Substitutions in a nanobody designed against a MarR family regulator

The target was a DNA-binding transcriptional regulator of the MarR family, from Actinomycetes.

Target sequence: MSSRRLGYLLKHANLRLAGLTGPALEPYGIDGREFAVLTVLGGPGPLSQLAVAQRLGIDRTTMVALLDALEGKRLVARRPHPDDRRKNVVELTERGRDTLEGATRVVDEAERAFLSSLPEGDARRLRELLERVV

Starting nanobody, numbered sequentially rather than by an antibody scheme: QVQLVESGGGVVQPGRSLRLSCAASGFTFSRSWMGWYRQAPGKQRELVARIYTGDGYTNYADSVKGRFTISRDNSKNTMYLQMNSLKPEDTAVYYCAAFSIPDPDSGAPHWGQGTQVTVSS

Predicted structure:
Amino acid sequence: MSSRRLGYLLKHANLRLAGLTGPALEPYGIDGREFAVLTVLGGPGPLSQLAVAQRLGIDRTTMVALLDALEGKRLVARRPHPDDRRKNVVELTERGRDTLEGATRVVDEAERAFLSSLPEGDARRLRELLERVV
Amino acid sequence: QVQLVESGGGVVQPGRSLRLSCAASGFTFSRSWMGWYRQAPGKQRELVARIYTGDGYTNYADSVKGRFTISRDNSKNTMYLQMNSLKPEDTAVYYCAAFSIPDPDSGAPHWGQGTQVTVSS
């Protein structure tokens, strides 16, 4: 049996994963891209809009649209940087932190379901290998 | 132990109202995402409305907007669904759900047992 192209495999794996995580996030009123932003903001330190975009590998226009949507839902807040008022710092609101906490649990479970056709050792190894190529 | 107990279901004529209640215990109610789901015969369970109990932020399915109101009373650990202008299409079992309860082993919602709402002439 000939191997499918890696790009095909990654695309279809991501589509299947999104099919699990999308419904899991529905109770929180966010999509997978919004969840990714919340996840980055849940990590250490205050971050600029630029830093968030860089970590997610997305362009400025997409980042602005995501932050506008999240701010409209009051999950994040943008504030001027204390040392440069022309820069923005982005942080989670109280609702944003509670949303991230709950959403993380359902996404973790969706990921376990996504990997459930693999033995536990293979599932762990797959995650390790993907970390090395991204 | 998380417990969710629905009440307030029944049989009513179209155009009438019902109010569902969900009494909650076993978790921090006042900082939770909660919601009402419904399941009609032969259909998948669907979200009707959700609420963040911390600040009262709500969202509704398009099919119930303007007719249904989700609310909560943090002093009673109780969530409500006021259902006005009921239609036969609203006939379903209605479930209370709690989503954001801290549980290291599961991200799954906690569900009540459901309460039947039947809208018929």
């Amino acid at each position: 049996m000939s191997s499918r192209r890696l790009g095909y495999l990654l695309k279809h794996a991501n589509l299947r994963l999104a099919g699990l995580t999308g419904p899991a996030l529905e109770p929180y009123g966010i999509d997978g891209r919004e969840f990714a932003v919340l996840t980055v903001l849940g990590g250490p330190g205050p971050l600029s809009q630029l830093a968030v975009a860089q970590r997610l590998g997305i362009d400025r226009t997409t980042m602005v649209a995501l932050l506008d949507a999240l701010e409209g839902k009051r999950l994040v807040a943008r504030r001027p940087h204390p040392d440069d008022r022309r820069k923005n710092v982005v942080e989670l609101t109280e609702r944003g932190r509670d949303t991230l906490e709950g959403a993380t649990r359902v996404v973790d479970e969706a990921e376990r379901a996504f990997l459930s056709s693999l033995p536990e050792g293979d599932a762990r190894r797959l995650r390790e290998l993907l970390e090395r190529v991204v | 132990q998380v417990q969710l107990v629905e009440s307030g279901g029944g049989v009513v004529q179209p155009g009438r109202s019902l109010r569902l209640s969900c009494a909650a215990s076993g978790f921090t109610f006042s900082r939770s995402w909660m919601g009402w789901y419904r399941q009609a015969p032969g259909k998948q369970r669907e979200l009707v409305a959700r609420i963040y109990t911390g600040d009262g932020y709500t969202n509704y399915a398009d099919s119930v907007k303007g007719r249904f109101t989700i609310s909560r009373d943090n002093s009673k650990n109780t969530m409500y669904l006021q259902m006005n202008s009921l239609k036969p299409e609203d006939t379903a079992v209605y479930y209370c759900a709690a989503f954001s309860i801290p549980d290291p082993d599961s991200g799954a919602p906690h569900w009540g047992q459901g309460t039947q709402v039947t809208v018929s002439s």

All structures and binding effects described here were inferred by computation, not observed in experiments.

1. The first substitution was R31G, in the binder's CDR1. The arginine lay against target E94 and formed salt bridges with E94 and D98. The variant was predicted to bind worse than the starting design, which remained the baseline. It could not be placed reliably on the target, perhaps because glycine left this acidic patch without a partner.

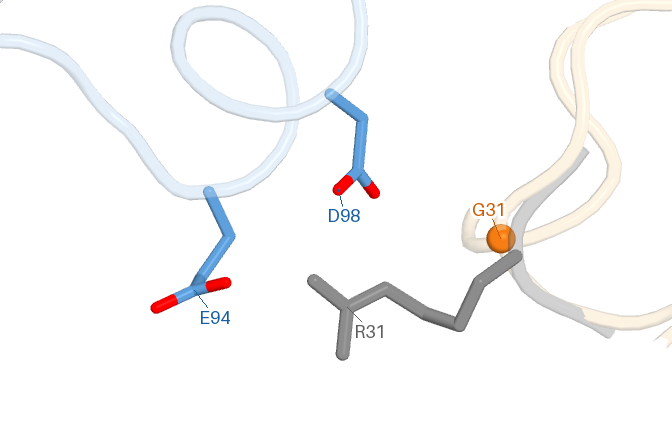
R31G beside target E94 and D98, with the old side chain in gray, the new in orange and target residues in blue. These views use one predicted model apiece and draw its polar contacts as dashes; the discussion ignores those that don't recur across predictions.

2. Y57F/A108D changed a CDR2 tyrosine that rested on target R95 and a CDR3 alanine with no lasting target contact. The pair was a predicted loss and was set aside. No dependable binding mode emerged, and the cost could have come from the missing hydroxyl, the added charge or both.

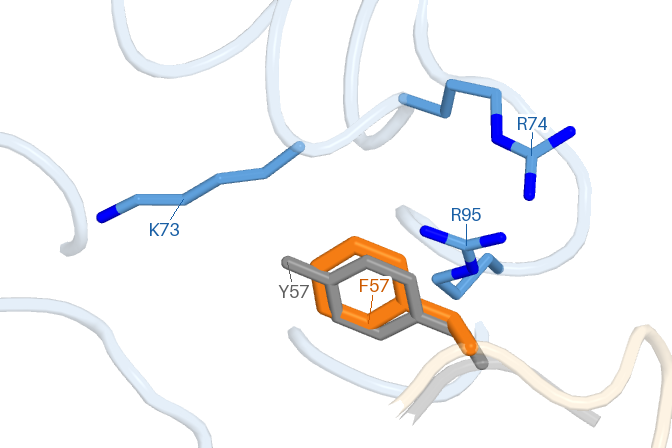
Y57F with target K73, R74 and R95.

3. D103W put a tryptophan in CDR3, where the aspartate had no persistent partner on the target. The substitution was predicted to be harmful and was dropped. The binder's placement became uncertain, a result the contacts did not explain.

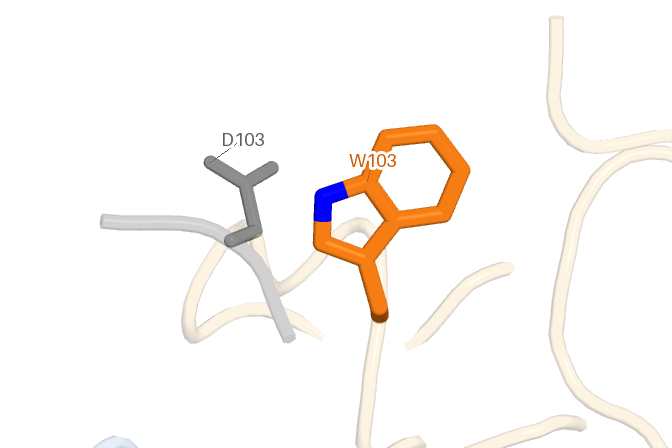
D103W laid onto the earlier design's pose, with no target residue close enough to draw.

4. Y57E replaced the binder tyrosine lying against target R95 with glutamate. By the score, the variant was far inferior to the baseline. No convincing complex was found, although glutamate could in principle pair with arginine. The ring's flat surface probably mattered more than an opposite charge.

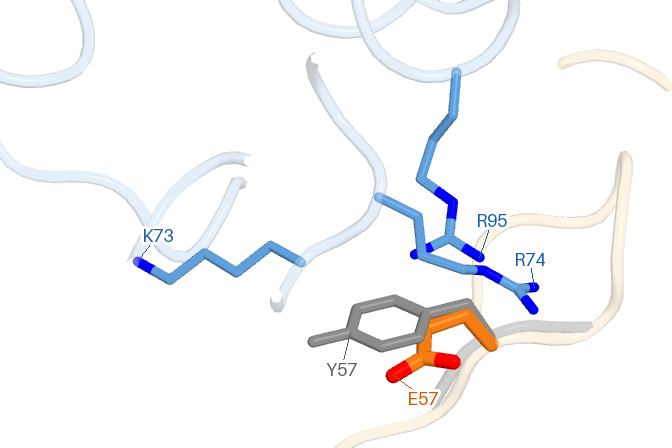
Y57E with target K73, R74 and R95.

5. F99A shortened a CDR3 residue that contacted target P27 and Y28 and hydrogen-bonded to Y28 through its backbone. The change was predicted to be harmless but offered no clear gain, so the baseline stood. Alanine kept these contacts, suggesting that the ring was dispensable. Elsewhere, binder Y37 gained a hydrogen bond to target E26, while binder R50 formed a salt bridge with E26 and settled against target G29.

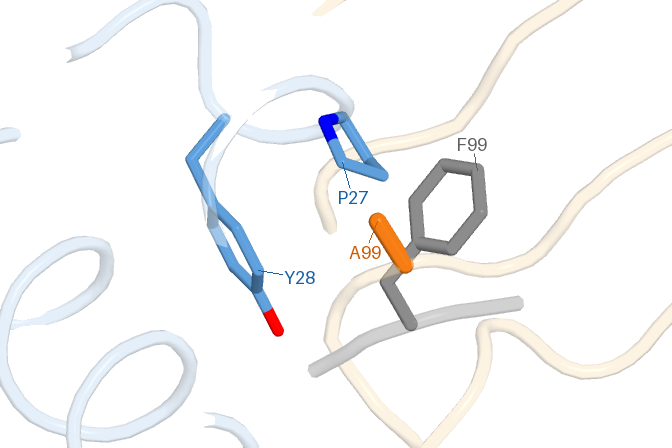
F99A beside target P27 and Y28.

6. S100E altered a CDR3 serine that only grazed target Y28, G102 and R105. A large predicted loss followed, and the serine stayed. The variant had no well-defined position on the target. Glutamate may have been too bulky so close to the target helix, despite the positive charge of R105.

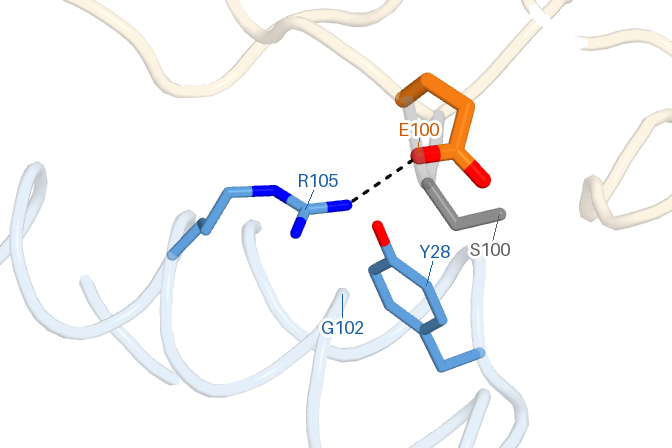
S100E with target Y28, G102 and R105.

7. F99M exchanged the binder phenylalanine at target P27 and Y28 for methionine. This design was predicted to bind worse and was not kept. Its docking was unreliable. Since alanine had been tolerated, the long, flexible side chain was a likelier cause than the absent ring.

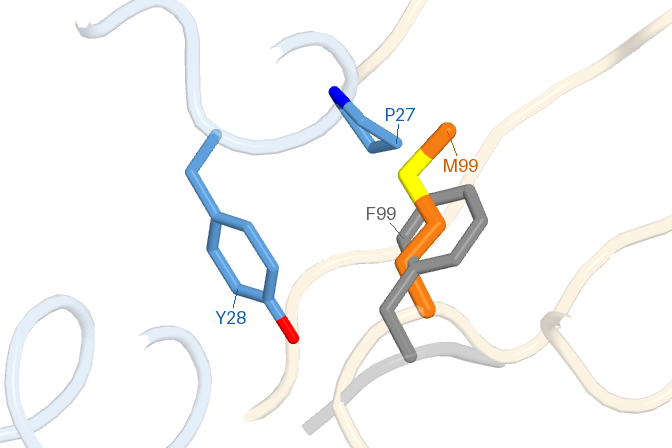
F99M beside target P27 and Y28.

8. S100G removed the binder side chain that brushed target Y28, G102 and R105. The variant was predicted to bind better and became the baseline. The glycine backbone formed hydrogen bonds with Y28 and R105, and binder R31 now also packed against target D98. Glycine's small size and conformational freedom probably let the main chain approach more closely.

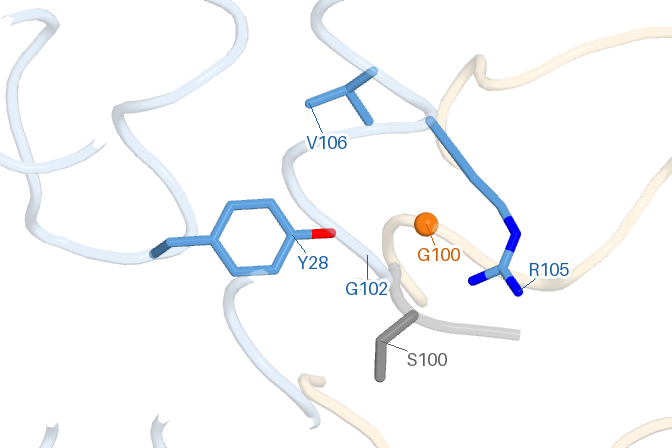
S100G with target Y28, G102, R105 and V106.

9. P109I replaced a CDR3 proline that had no regular contact with the target. It was predicted to be helpful and was carried forward with S100G. The isoleucine made only glancing contact with target P27. A little added nonpolar contact may have contributed, as may release of the proline's constraint on the loop.

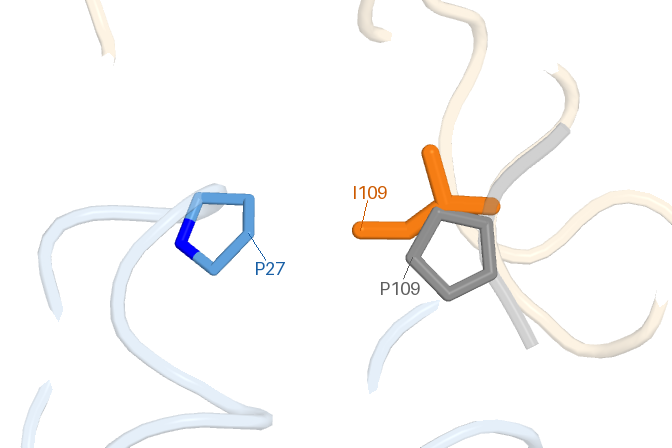
P109I beside target P27.

10. Y52L changed a CDR2 tyrosine that lay against target R95 and D98 and hydrogen-bonded to D98. The design was predicted to bind far worse than the baseline. No trustworthy complex was obtained. Leucine offers neither a flat ring nor a hydroxyl, and the site may have depended on both.

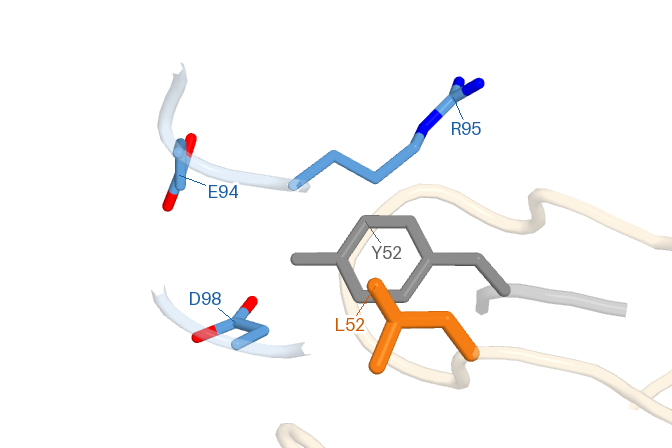
Y52L with target E94, R95 and D98.

11. G100S/P104R changed the binder glycine whose backbone bonded to target Y28 and R105, along with a CDR3 proline lacking any stable contact. The pair was inferior by the score and was discarded. Serine packed against Y28 and bonded to the backbone of target D98, while the new arginine's backbone bonded to R105. The glycine's hydrogen bonds disappeared, as did packing of binder R31 against D98 and binder P102 against R105. Round 8 pointed to serine as a likely cause, but P104R was not tested alone.

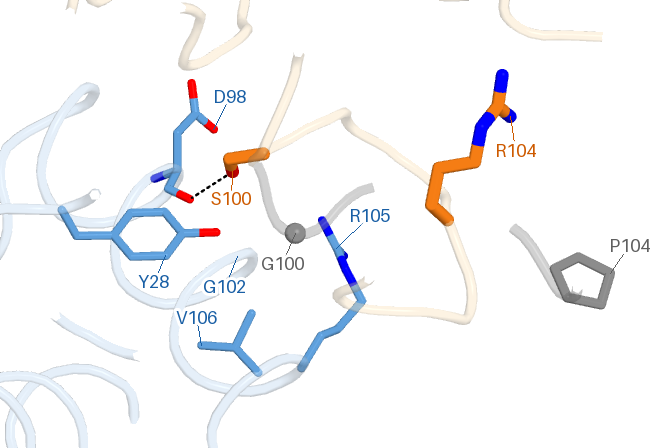
G100S/P104R with target Y28, D98, G102, R105 and V106.

12. Y57T placed a small, branched residue where the binder's tyrosine met target R95. The predicted loss was large, and tyrosine was retained. Threonine still touched R95 and even hydrogen-bonded to it, so the contacts alone did not account for the result. A broad aromatic face may have supported the arginine better.

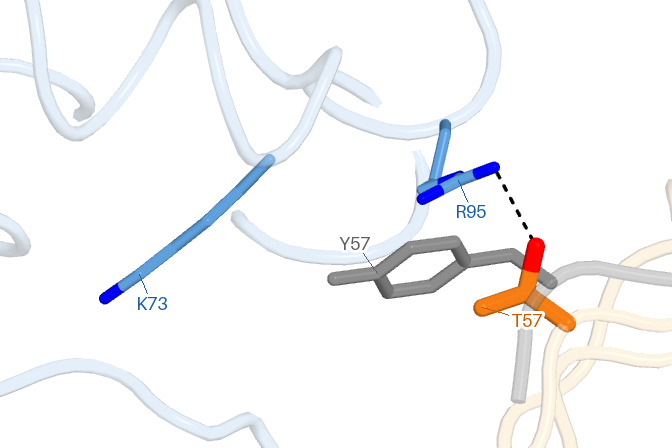
Y57T with target K73 and R95.

13. Y52Q substituted glutamine for the binder tyrosine that engaged target R95 and D98. It was predicted to be very harmful, leaving the baseline unchanged. The binder had no clear orientation on the target. Together with the leucine result, this suggested that neither a polar group nor nonpolar bulk alone could replace tyrosine.

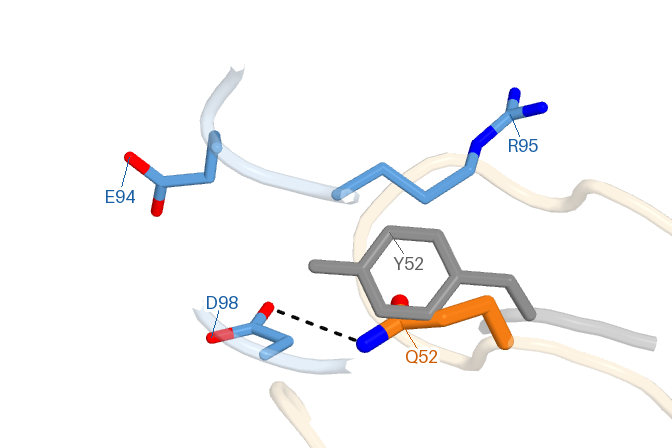
Y52Q with target E94, R95 and D98.

14. R31I/G100D changed the binder arginine paired with target E94 and D98, and the glycine bonded to target Y28 and R105. The combination was far inferior by the score and was rejected. The complex could not be modelled with confidence. Lost charge pairing and crowding at position 100 were both plausible, but their effects could not be separated.

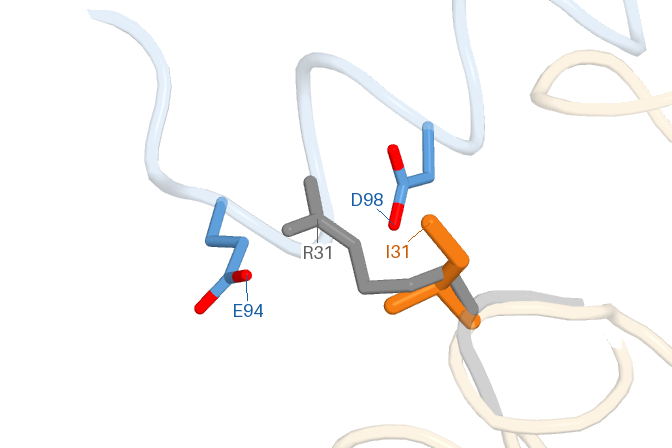
R31I laid onto the earlier design's pose, with target E94 and D98.

15. F99P/P104S replaced the binder phenylalanine at target P27 and Y28, and a CDR3 proline without a steady partner. The result was a predicted gain, and both substitutions entered the baseline. P99 preserved the packing and the backbone hydrogen bond to Y28, while S104 made no lasting contact. Binder I109 now rested against P27, and binder R50 lost its packing there. Proline may have stiffened the loop in a suitable shape, although neither substitution could be credited alone.

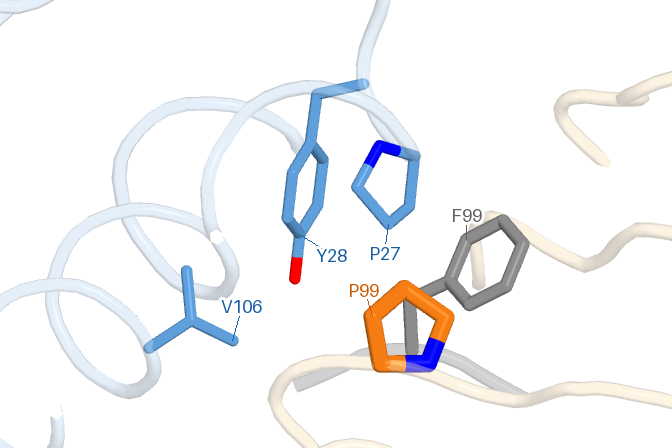
F99P with target P27, Y28 and V106.

16. W33D/P102E altered a CDR1 tryptophan that contacted target Y28 and R95 and hydrogen-bonded to target T99, plus a CDR3 proline lying against target R105. The variant was predicted to bind far worse and was not adopted. No reliable binding geometry was found. Losing the large indole surface was a plausible cause, but the proline's replacement may also have contributed.

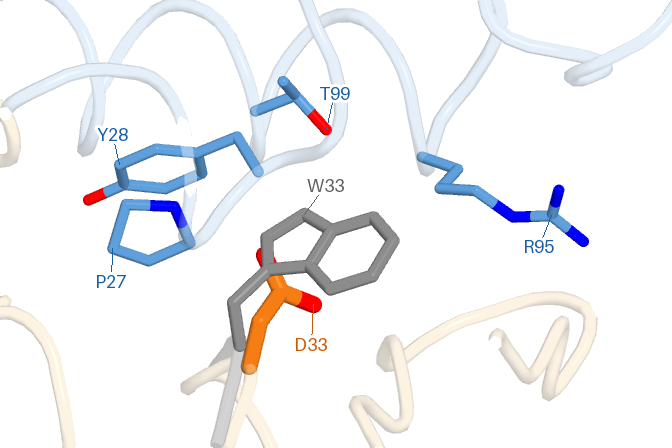
W33D laid onto the earlier design's pose, with target P27, Y28, R95 and T99.

17. Y57K put lysine in place of the binder tyrosine against target R95. This brought a large predicted loss, and the baseline held. The variant's placement was unresolved. Charge repulsion was possible, but the similar results with glutamate and threonine suggested the missing ring as the common cause.

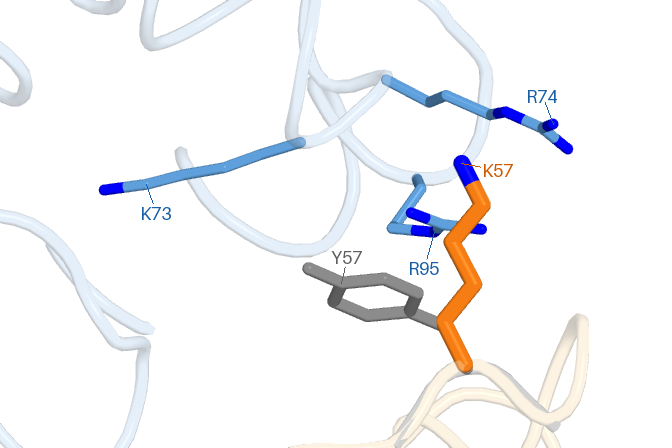
Y57K laid onto the earlier design's pose, with target K73, R74 and R95.

18. R31H changed the CDR1 arginine, which in this baseline lay against target D98 without its earlier salt bridges. Predicted binding was about the same, and arginine was kept. Histidine maintained the packing and added a hydrogen bond to D98, suggesting that another polar partner could serve here.

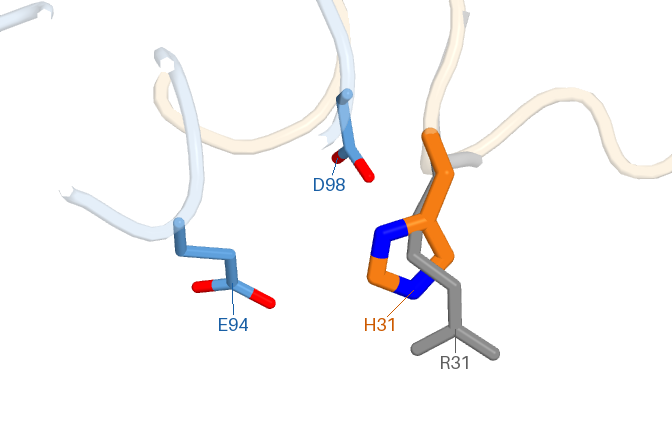
R31H beside target E94 and D98.

The best design was the baseline from round 15, S100G/P109I/F99P/P104S, with every substitution in CDR3. It was predicted to bind far better than the starting nanobody, and its interface was modelled with confidence.

Final sequence: QVQLVESGGGVVQPGRSLRLSCAASGFTFSRSWMGWYRQAPGKQRELVARIYTGDGYTNYADSVKGRFTISRDNSKNTMYLQMNSLKPEDTAVYYCAAPGIPDSDSGAIHWGQGTQVTVSS

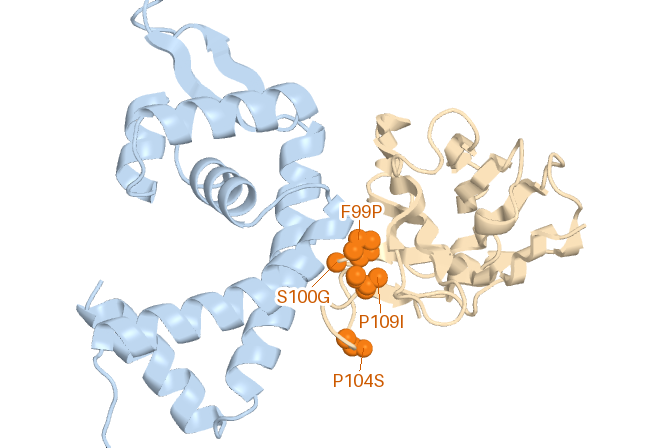
The whole final complex, with the target in pale blue, the binder in pale orange and side chains that differ from the start as orange spheres.

The predictions favored aromatic binder residues against the target helix bearing R95, D98 and T99. W33, Y52 and Y57 all lay against R95, with W33 hydrogen-bonded to T99 and Y52 to D98, while binder D55 supplied a salt bridge to R95. Binder position 31 accepted arginine or histidine beside D98.

In CDR3, they favored a compact residue such as proline at 99 and glycine at 100, both offering backbone hydrogen bonds to target Y28. Isoleucine at 109 met target P27, and binder G100 and P102 engaged target R105. Binder Y37, L47 and R50 gathered around target E26, providing a hydrogen bond, packing and a salt bridge, respectively.

The predictions disfavored nonaromatic replacements at binder positions 52 and 57, side chains at 100, glycine at 31, methionine at 99 and tryptophan at 103. Every variant that introduced an acidic residue was predicted to bind worse, even near a target arginine, suggesting that shape and backbone fit counted for more than simple charge matching.